The target is a single-stranded DNA-binding protein from Bacillaceae.

Target sequence: MGDINRCIVSGRLVKNPTLYYIERNNEQVAVCQFSIASDRGHRKNPNYIDIVVWREYGESCANHLVAGQEVTVDGKIVTRFRIDNGKNIKITELHAEEVKFGQKPKNESK

Starting binder sequence: GMSLREKFEEIMEEVIREAERRGYRLLPNAREEMENFVNNFLTFYREYGDEDRSEESVLRSFRRSFKFFLRHYIERR

Predicted structure:
Amino acid sequence: MGDINRCIVSGRLVKNPTLYYIERNNEQVAVCQFSIASDRGHRKNPNYIDIVVWREYGESCANHLVAGQEVTVDGKIVTRFRIDNGKNIKITELHAEEVKFGQKPKNESK
Amino acid sequence: GMSLREKFEEIMEEVIREAERRGYRLLPNAREEMENFVNNFLTFYREYGDEDRSEESVLRSFRRSFKFFLRHYIERR
């Protein structure tokens, strides 16, 4: 058993989700990615949090969530690295175990 | 032979041509977002994908991912 790692946040999608398929254990697996803007109350700027949802649940999120829609996400923080112009860039993402779909925006995005 | 990135480009153009034949066109910033999409796909694939993956598998995964991506970046002519 590893260290405790749990994170629960709410916010609104910044834009429509992106869905990727990758091969793991000889099968195609879905990975849904989106960012939420999480309000800090009276502060000027929200917290922007990157969300990842795996597999069939990820496909469901990608097909049903839209920009501006409220969500509550419960999951674990995971980091990874990307090489960008020769520099090692750390990426921090919340890997969702649950996503509660909330209110859609009044004007639906296309 | 062609590089992997050249093969991705070929796939993207093929899928776009199919959408155009069905009466769609790209949204204005689609080309810029395509570059971000490719980079993110490769990052996710490298981090989480099988180490012994075949090129055929990578191309198949890329095509499926790009078809979904394009849904958000096309409009009816």
């Amino acid at each position: 058993m590893g260290d405790i790692n749990r994170c629960i946040v709410s916010g609104r999608l910044v834009k429509n989700p992106t869905l990727y398929y990758i091969e793991r254990n000889n099968e195609q697996v879905a990975v849904c990615q989106f960012s939420i803007a999480s309000d800090r109350g009276h502060r000027k700027n929200p917290n922007y949090i990157d969300i990842v949802v795996w597999r069939e649940y990820g496909e469901s999120c990608a097909n049903h969530l839209v920009a501006g829609q409220e969500v509550t996400v419960d999951g674990k923080i995971v980091t990874r690295f990307r090489i960008d112009n020769g520099k090692n860039i750390k990426i921090t993402e919340l890997h969702a175990e649950e996503v509660k779909f909330g209110q859609k925006p009044k004007n639906e995005s296309k | 032979g062609m590089s992997l990135r050249e093969k991705f480009e070929e796939i993207m153009e093929e899928v776009i041509r199919e959408a155009e034949r069905r009466g769609y066109r790209l949204l204005p910033n689609a080309r810029e977002e395509m570059e971000n999409f490719v980079n993110n796909f490769l990052t996710f694939y490298r981090e989480y994908g099988d180490e012994d993956r075949s090129e055929e598998s990578v191309l198949r995964s890329f095509r499926r991912s790009f078809k979904f991506f394009l849904r958000h970046y096309i409009e009816r002519r």

All structures and binding effects described here are computed predictions, and none has been measured.

## Step 1: S61→Q

S61, on the binder's third helix, hydrogen-bonds to the target's Q28. With S61→Q, predicted affinity is essentially unchanged, and the starting design remains the running best. The longer glutamine lies against the target's Y21, I22 and Q28 but lacks serine's hydrogen bond, so gain and loss may cancel.

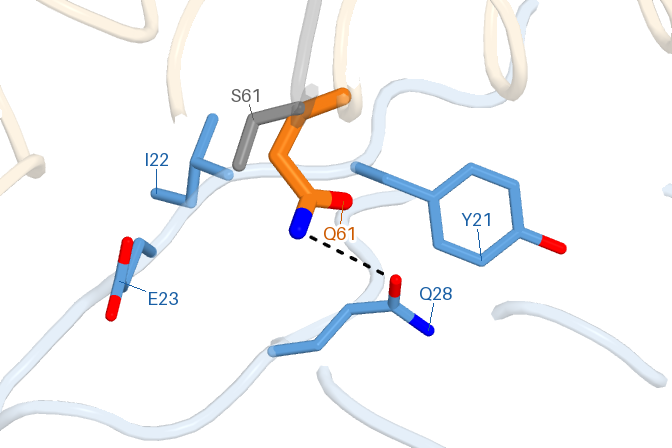
S61→Q beside target Y21, I22, E23 and Q28, with the old side chain gray, the new one orange and target residues blue. Here and below, any dashes link polar atoms that lie close in one sampled model; some don't hold up in repeat predictions, and the text doesn't count them.

## Step 2: F44→V

On the binder's second helix, F44 spreads its ring across the target's Y20, V31, Q33 and V52. The modelled interface improves with F44→V, which enters the running best.

Valine retains only the Y20 contact. Elsewhere, binder E47 gains a salt bridge and Y48 a hydrogen bond to target R80, while links to target K15, T18 and H95 are lost. The bulky ring may have kept the helix from settling closer to R80.

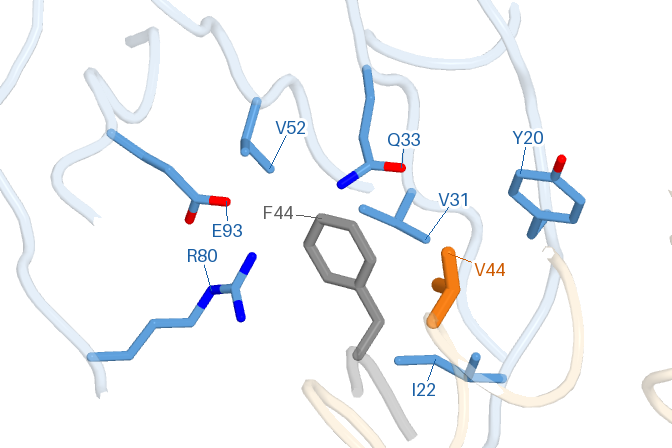
F44→V with nearby target residues, including Y20, V31, Q33, V52 and R80.

## Step 3: Y48→F

Y48→F removes the hydroxyl from a second-helix residue that rests against target W54 and R80 and hydrogen-bonds to R80 and E93. The variant performs about equally in silico, so tyrosine stays. Phenylalanine keeps the ring contacts and a backbone hydrogen bond to target R24, suggesting that the hydroxyl's bonds add little net benefit.

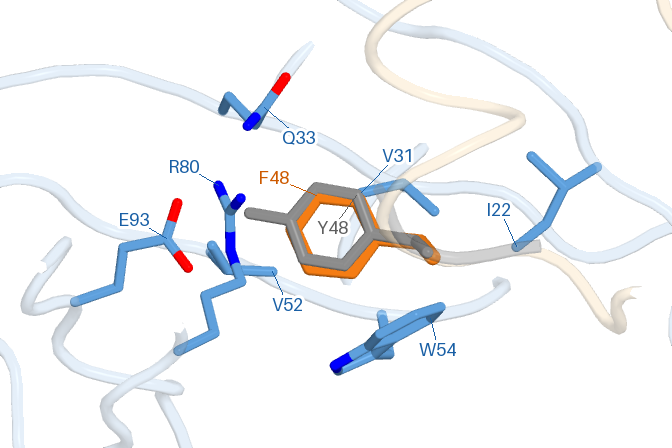
Y48→F among target residues including W54, R80 and E93.

## Step 4: D50→T/S65→L/F68→H

The binder's loop residue D50 touches target R24 and hydrogen-bonds to the backbone of E23, N25 and N26. On the third helix, S65 touches target Y20 and bonds to the backbone of Y21, while F68 meets L19, A62 and N63.

By the model, D50→T/S65→L/F68→H is far less likely to bind, and it is discarded. No reliable binding pose emerges. Leucine cannot make serine's side-chain hydrogen bond, and threonine may not replace aspartate at the target's loop, but no single substitution can be blamed.

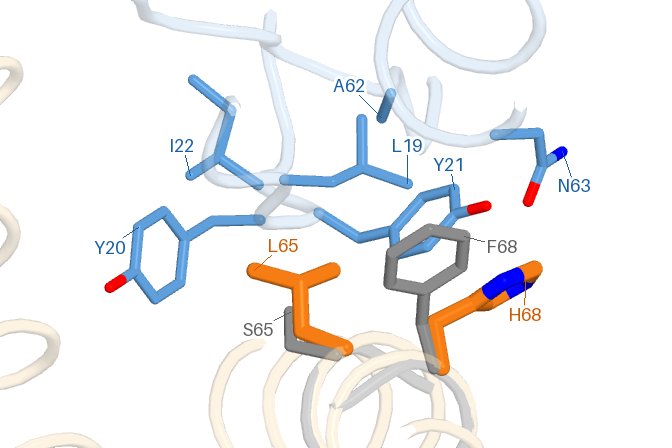
S65→L and F68→H, overlaid on the earlier design's pose, near target L19, Y20, Y21, A62 and N63.

## Step 5: T43→R

T43, on the binder's second helix, has no steady contact with the target. Predicted affinity increases with T43→R, and the substitution is carried forward. The new arginine sits near target R82, a like charge, so the contacts do not explain the gain. Arginine's greater helix propensity is one possible contribution.

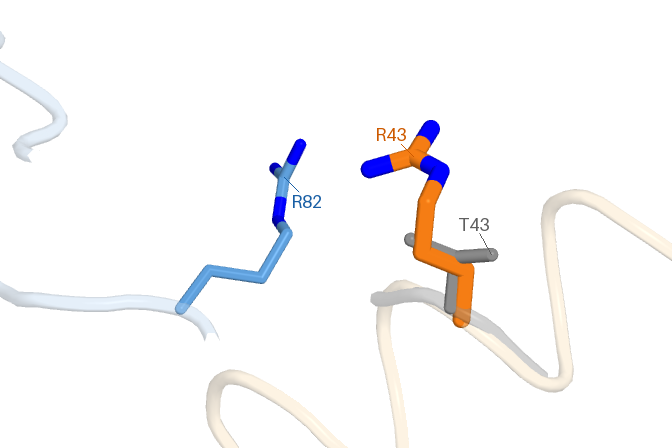
T43→R beside target R82.

## Step 6: R53→T

R53 lies in the loop between the binder's second and third helices, without a lasting target contact. R53→T is comparable by the score and is not kept. Threonine touches target E23, apparently too peripheral a contact to matter.

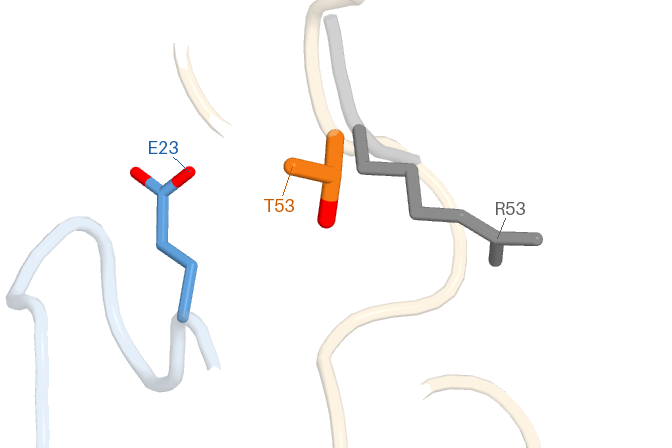
R53→T near target E23.

## Step 7: R64→K

From the third helix, binder R64 lies against target Y21, hydrogen-bonds to Q28 and forms a salt bridge with E59. The modelled interface holds steady under R64→K, and arginine remains. Lysine preserves the Y21 and Q28 contacts but not the salt bridge, which therefore seems dispensable.

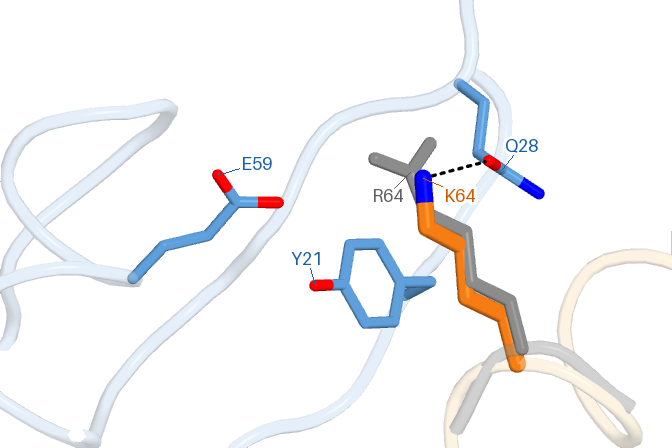
R64→K with target Y21, Q28 and E59.

## Step 8: V44→A

V44→A further shortens the binder side chain that touches target Y20. Predicted affinity scarcely moves, and the running best keeps valine. Alanine still reaches Y20, and binder Y48 now touches target V31. Since valine beats phenylalanine and alanine matches valine, modest size seems to count for more here than extensive contact.

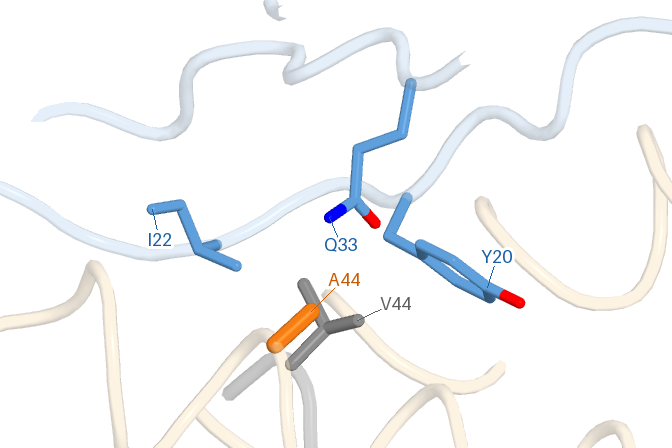
V44→A near target Y20, I22 and Q33.

## Step 9: V44→K/E47→V/S61→K

Binder V44 touches target Y20, E47 forms salt bridges with R80 and R82, and S61 contacts Y21 and bonds to Q28. V44→K/E47→V/S61→K underperforms heavily in silico and is dropped.

The model cannot place this variant with confidence. It adds two positive charges and removes a negative one opposite a surface that already carries arginines, and it puts a long side chain where short ones suffice at 44. Repulsion and crowding are both plausible, though the substitutions cannot be separated.

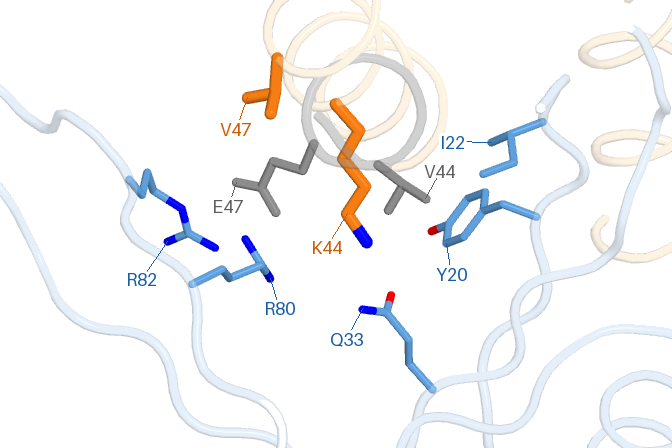
V44→K and E47→V, overlaid on the earlier design's pose, with target Y20, I22, Q33, R80 and R82.

## Step 10: E47→A/S61→D/F68→H

Binder E47 pairs with target R80 and R82, S61 meets Y21 and Q28, and F68 rests against L19 and A62. E47→A/S61→D/F68→H is superior by the score, and all three substitutions join the running best.

A47 gives up the salt bridges but still touches R80. D61 keeps serine's contacts, adds I22 and hydrogen-bonds to the backbone of target E23. H68 retains the L19 and A62 contacts and bonds to N63. The new hydrogen bonds may outweigh the lost ion pairs, but credit belongs to the set. Histidine at 68 is evidently tolerated, so it is unlikely to explain step 4 alone.

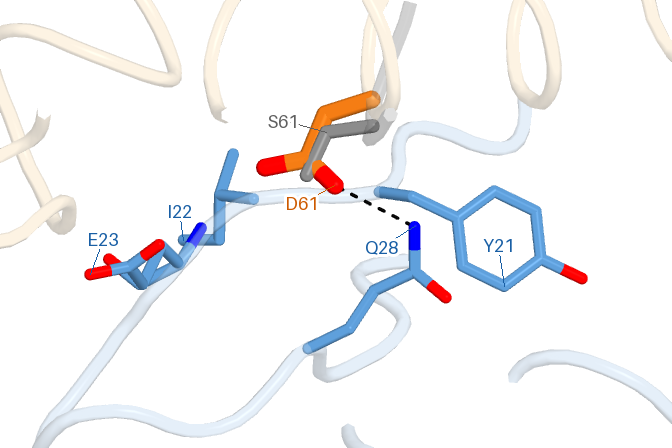
S61→D with target Y21, I22, E23 and Q28.

## Step 11: N40→D

N40, on the binder's second helix, leans against target Y20. After N40→D the design is about as likely to bind, by the model, and asparagine is retained. Aspartate has nearly the same shape and makes the same contact, which appears indifferent to the added charge.

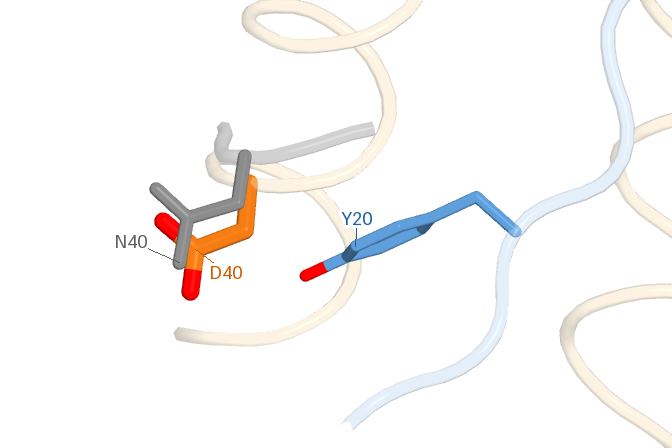
N40→D beside target Y20.

## Step 12: S57→K

S57, early in the binder's third helix, hydrogen-bonds to target E23. S57→K leaves predicted affinity level and is not adopted. Lysine lies along E23 and forms a salt bridge with it. Binder R60 already pairs with that glutamate, so another positive partner may add little.

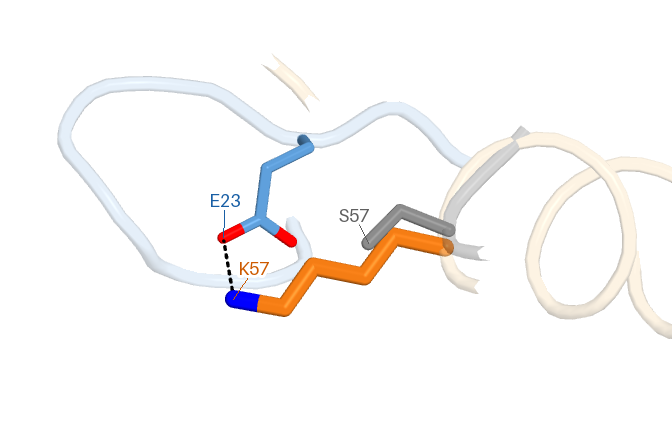
S57→K beside target E23.

## Step 13: D61→E

Binder D61 touches target Y21 and I22 and hydrogen-bonds to Q28 and the backbone of E23. With D61→E the modelled interface deteriorates, so aspartate stays.

Glutamate keeps the Y21, I22 and Q28 contacts but loses the backbone bond, and the salt bridge from binder R60 to target E23 also disappears. The charge is the same, which points to reach: one extra methylene probably carries the carboxylate past the backbone NH. Glutamine, of similar length, also lacks that bond in step 1.

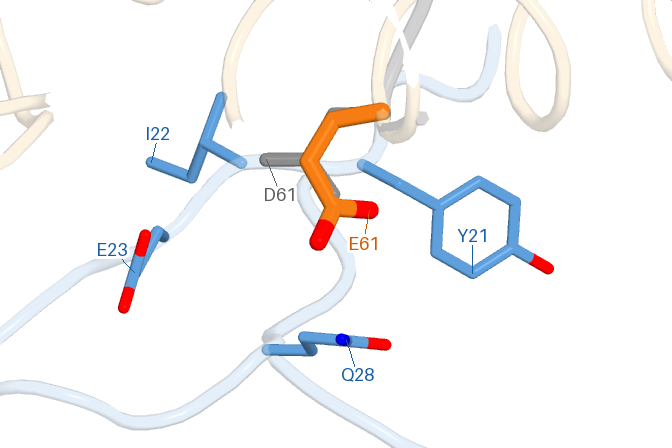
D61→E with target Y21, I22, E23 and Q28.

## Step 14: E33→Q/F37→M/F41→M

Along the binder's second helix, E33 only grazes target K15, F37 covers T18 and Y20, and F41 also meets Y20. Predicted affinity decreases with E33→Q/F37→M/F41→M, and the running best stands.

Q33 of the binder has no steady partner. Both methionines reach Y20, but the T18 contact is gone, as is that between binder H68 and target A62. Flexible chains may cradle the tyrosine less well than rigid rings, although the lost charge at 33 could also contribute.

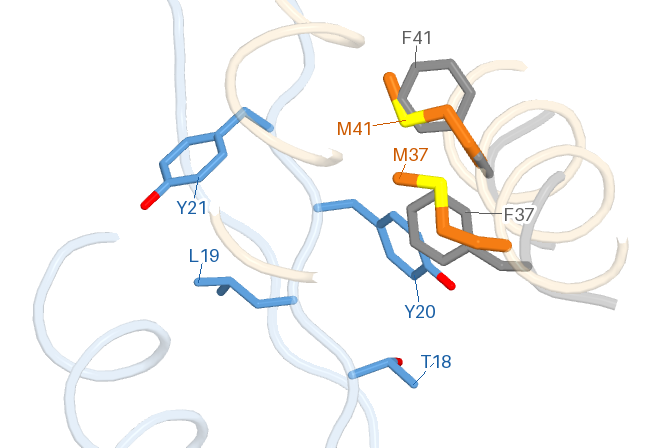
F37→M and F41→M with target T18, L19, Y20 and Y21.

## Step 15: F41→H/A47→M/S65→R

Binder F41 contacts target Y20, A47 touches R80, and S65 hydrogen-bonds to the backbone of Y21. F41→H/A47→M/S65→R is greatly inferior by the score and is set aside.

The prediction yields no trustworthy arrangement of the complex. Arginine may be too large for serine's place against the target strand, echoing the leucine of step 4. Both variants carry other changes, however, and here the more polar ring at 41 or the longer chain at 47 could be responsible.

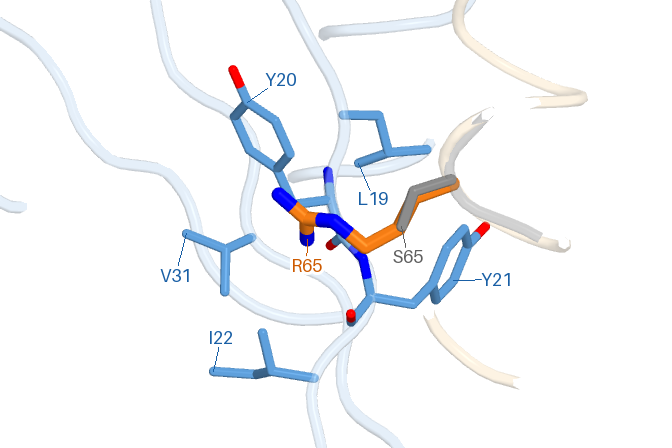
S65→R, overlaid on the earlier design's pose, near target L19, Y20, Y21, I22 and V31.

## Step 16: R53→T

R53→T returns in the current running best, where the binder's loop arginine just brushes target E23. The two designs perform alike in silico, and arginine stays. Threonine touches E23 while binder D50 stops resting against it, perhaps an even exchange.

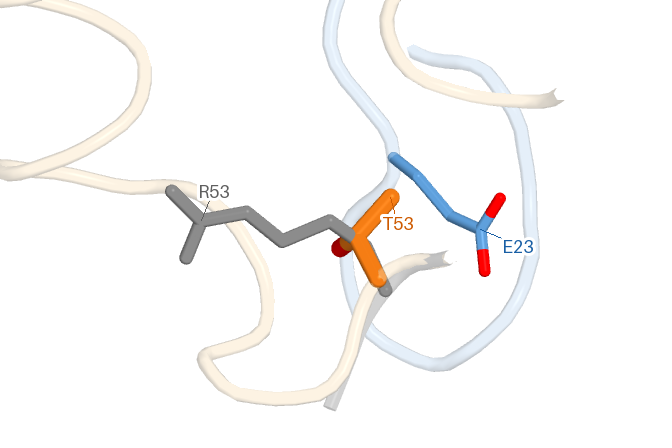
R53→T beside target E23.

## Step 17: R22→A

R22 belongs to the binder's first helix and makes no steady target contact. R22→A makes no appreciable difference to predicted affinity and is not carried forward. Alanine finds no partner either, as expected for a position away from the interface.

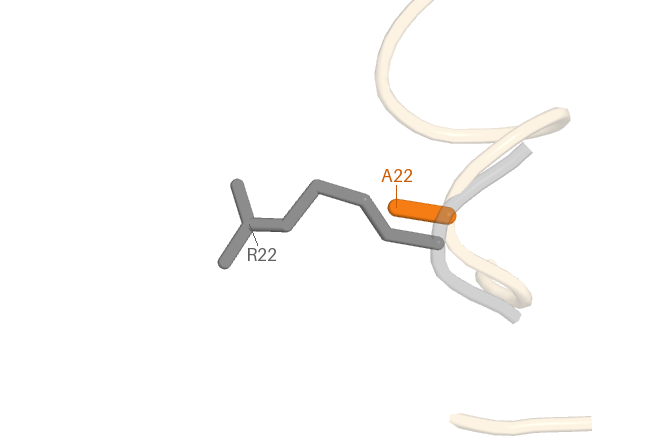
R22→A, with no target residue close enough to be drawn.

## Step 18: R64→K

R64→K is tried with D61 and H68 now in the binder, and R64 still contacting target Y21, Q28 and E59. By the model, binding is neither more nor less likely, and arginine is kept. Lysine again holds Y21 and Q28 without the E59 salt bridge, supporting the reading of step 7.

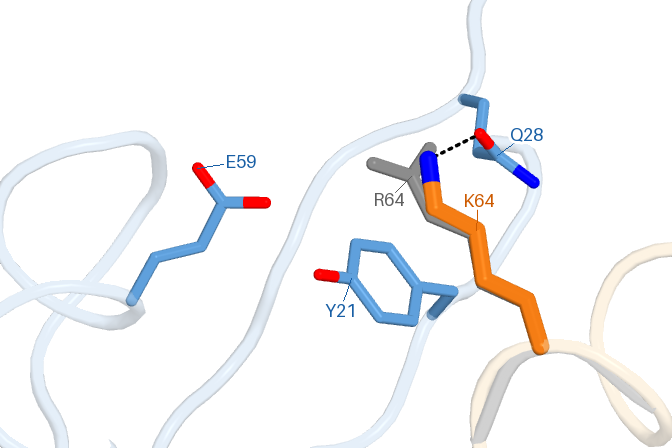
R64→K beside target Y21, Q28 and E59.

## What the target asks of a binder

The best design overall comes from step 10 and carries T43→R/F44→V/E47→A/S61→D/F68→H. It far outperforms the starting design in silico, and its interface is predicted with confidence.

Final binder sequence: GMSLREKFEEIMEEVIREAERRGYRLLPNAREEMENFVNNFLRVYRAYGDEDRSEESVLRDFRRSFKHFLRHYIERR

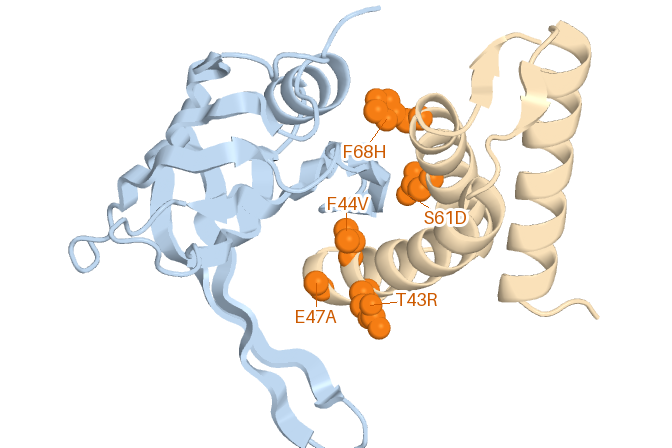
The final complex, target pale blue and binder pale orange, with side chains that differ from the start as orange spheres.

The predictions favor a binder that grips the target's strand from T18 to R24 with both nonpolar contacts and hydrogen bonds to its backbone. Around target Y20, they favor phenylalanines at binder 37 and 41, though these were changed only in combinations, and a small valine or alanine at 44. Binder Y45, never varied, covers target I22 and E23. Either tyrosine or phenylalanine serves at 48, against target W54 and R80.

Short polar side chains on the binder supply backbone bonds: D50 to the target's N25 and N26, D61 to E23, and S65 to Y21. The evidence is clearest at 61, where aspartate is preferred to glutamate. Histidine at 68, bonding to target N63, and alanine at 47 are favored as part of a set with D61. Arginine at 43 helps in the model for no evident reason, while salt bridges from binder 57 and 64 appear optional.

The predictions argue against a bulky ring at 44 and a longer acid at 61. Less certainly, because these changes came in groups, they warn against large side chains at 65, lysines at 44 and 61, and replacing D50 or the phenylalanines around target Y20.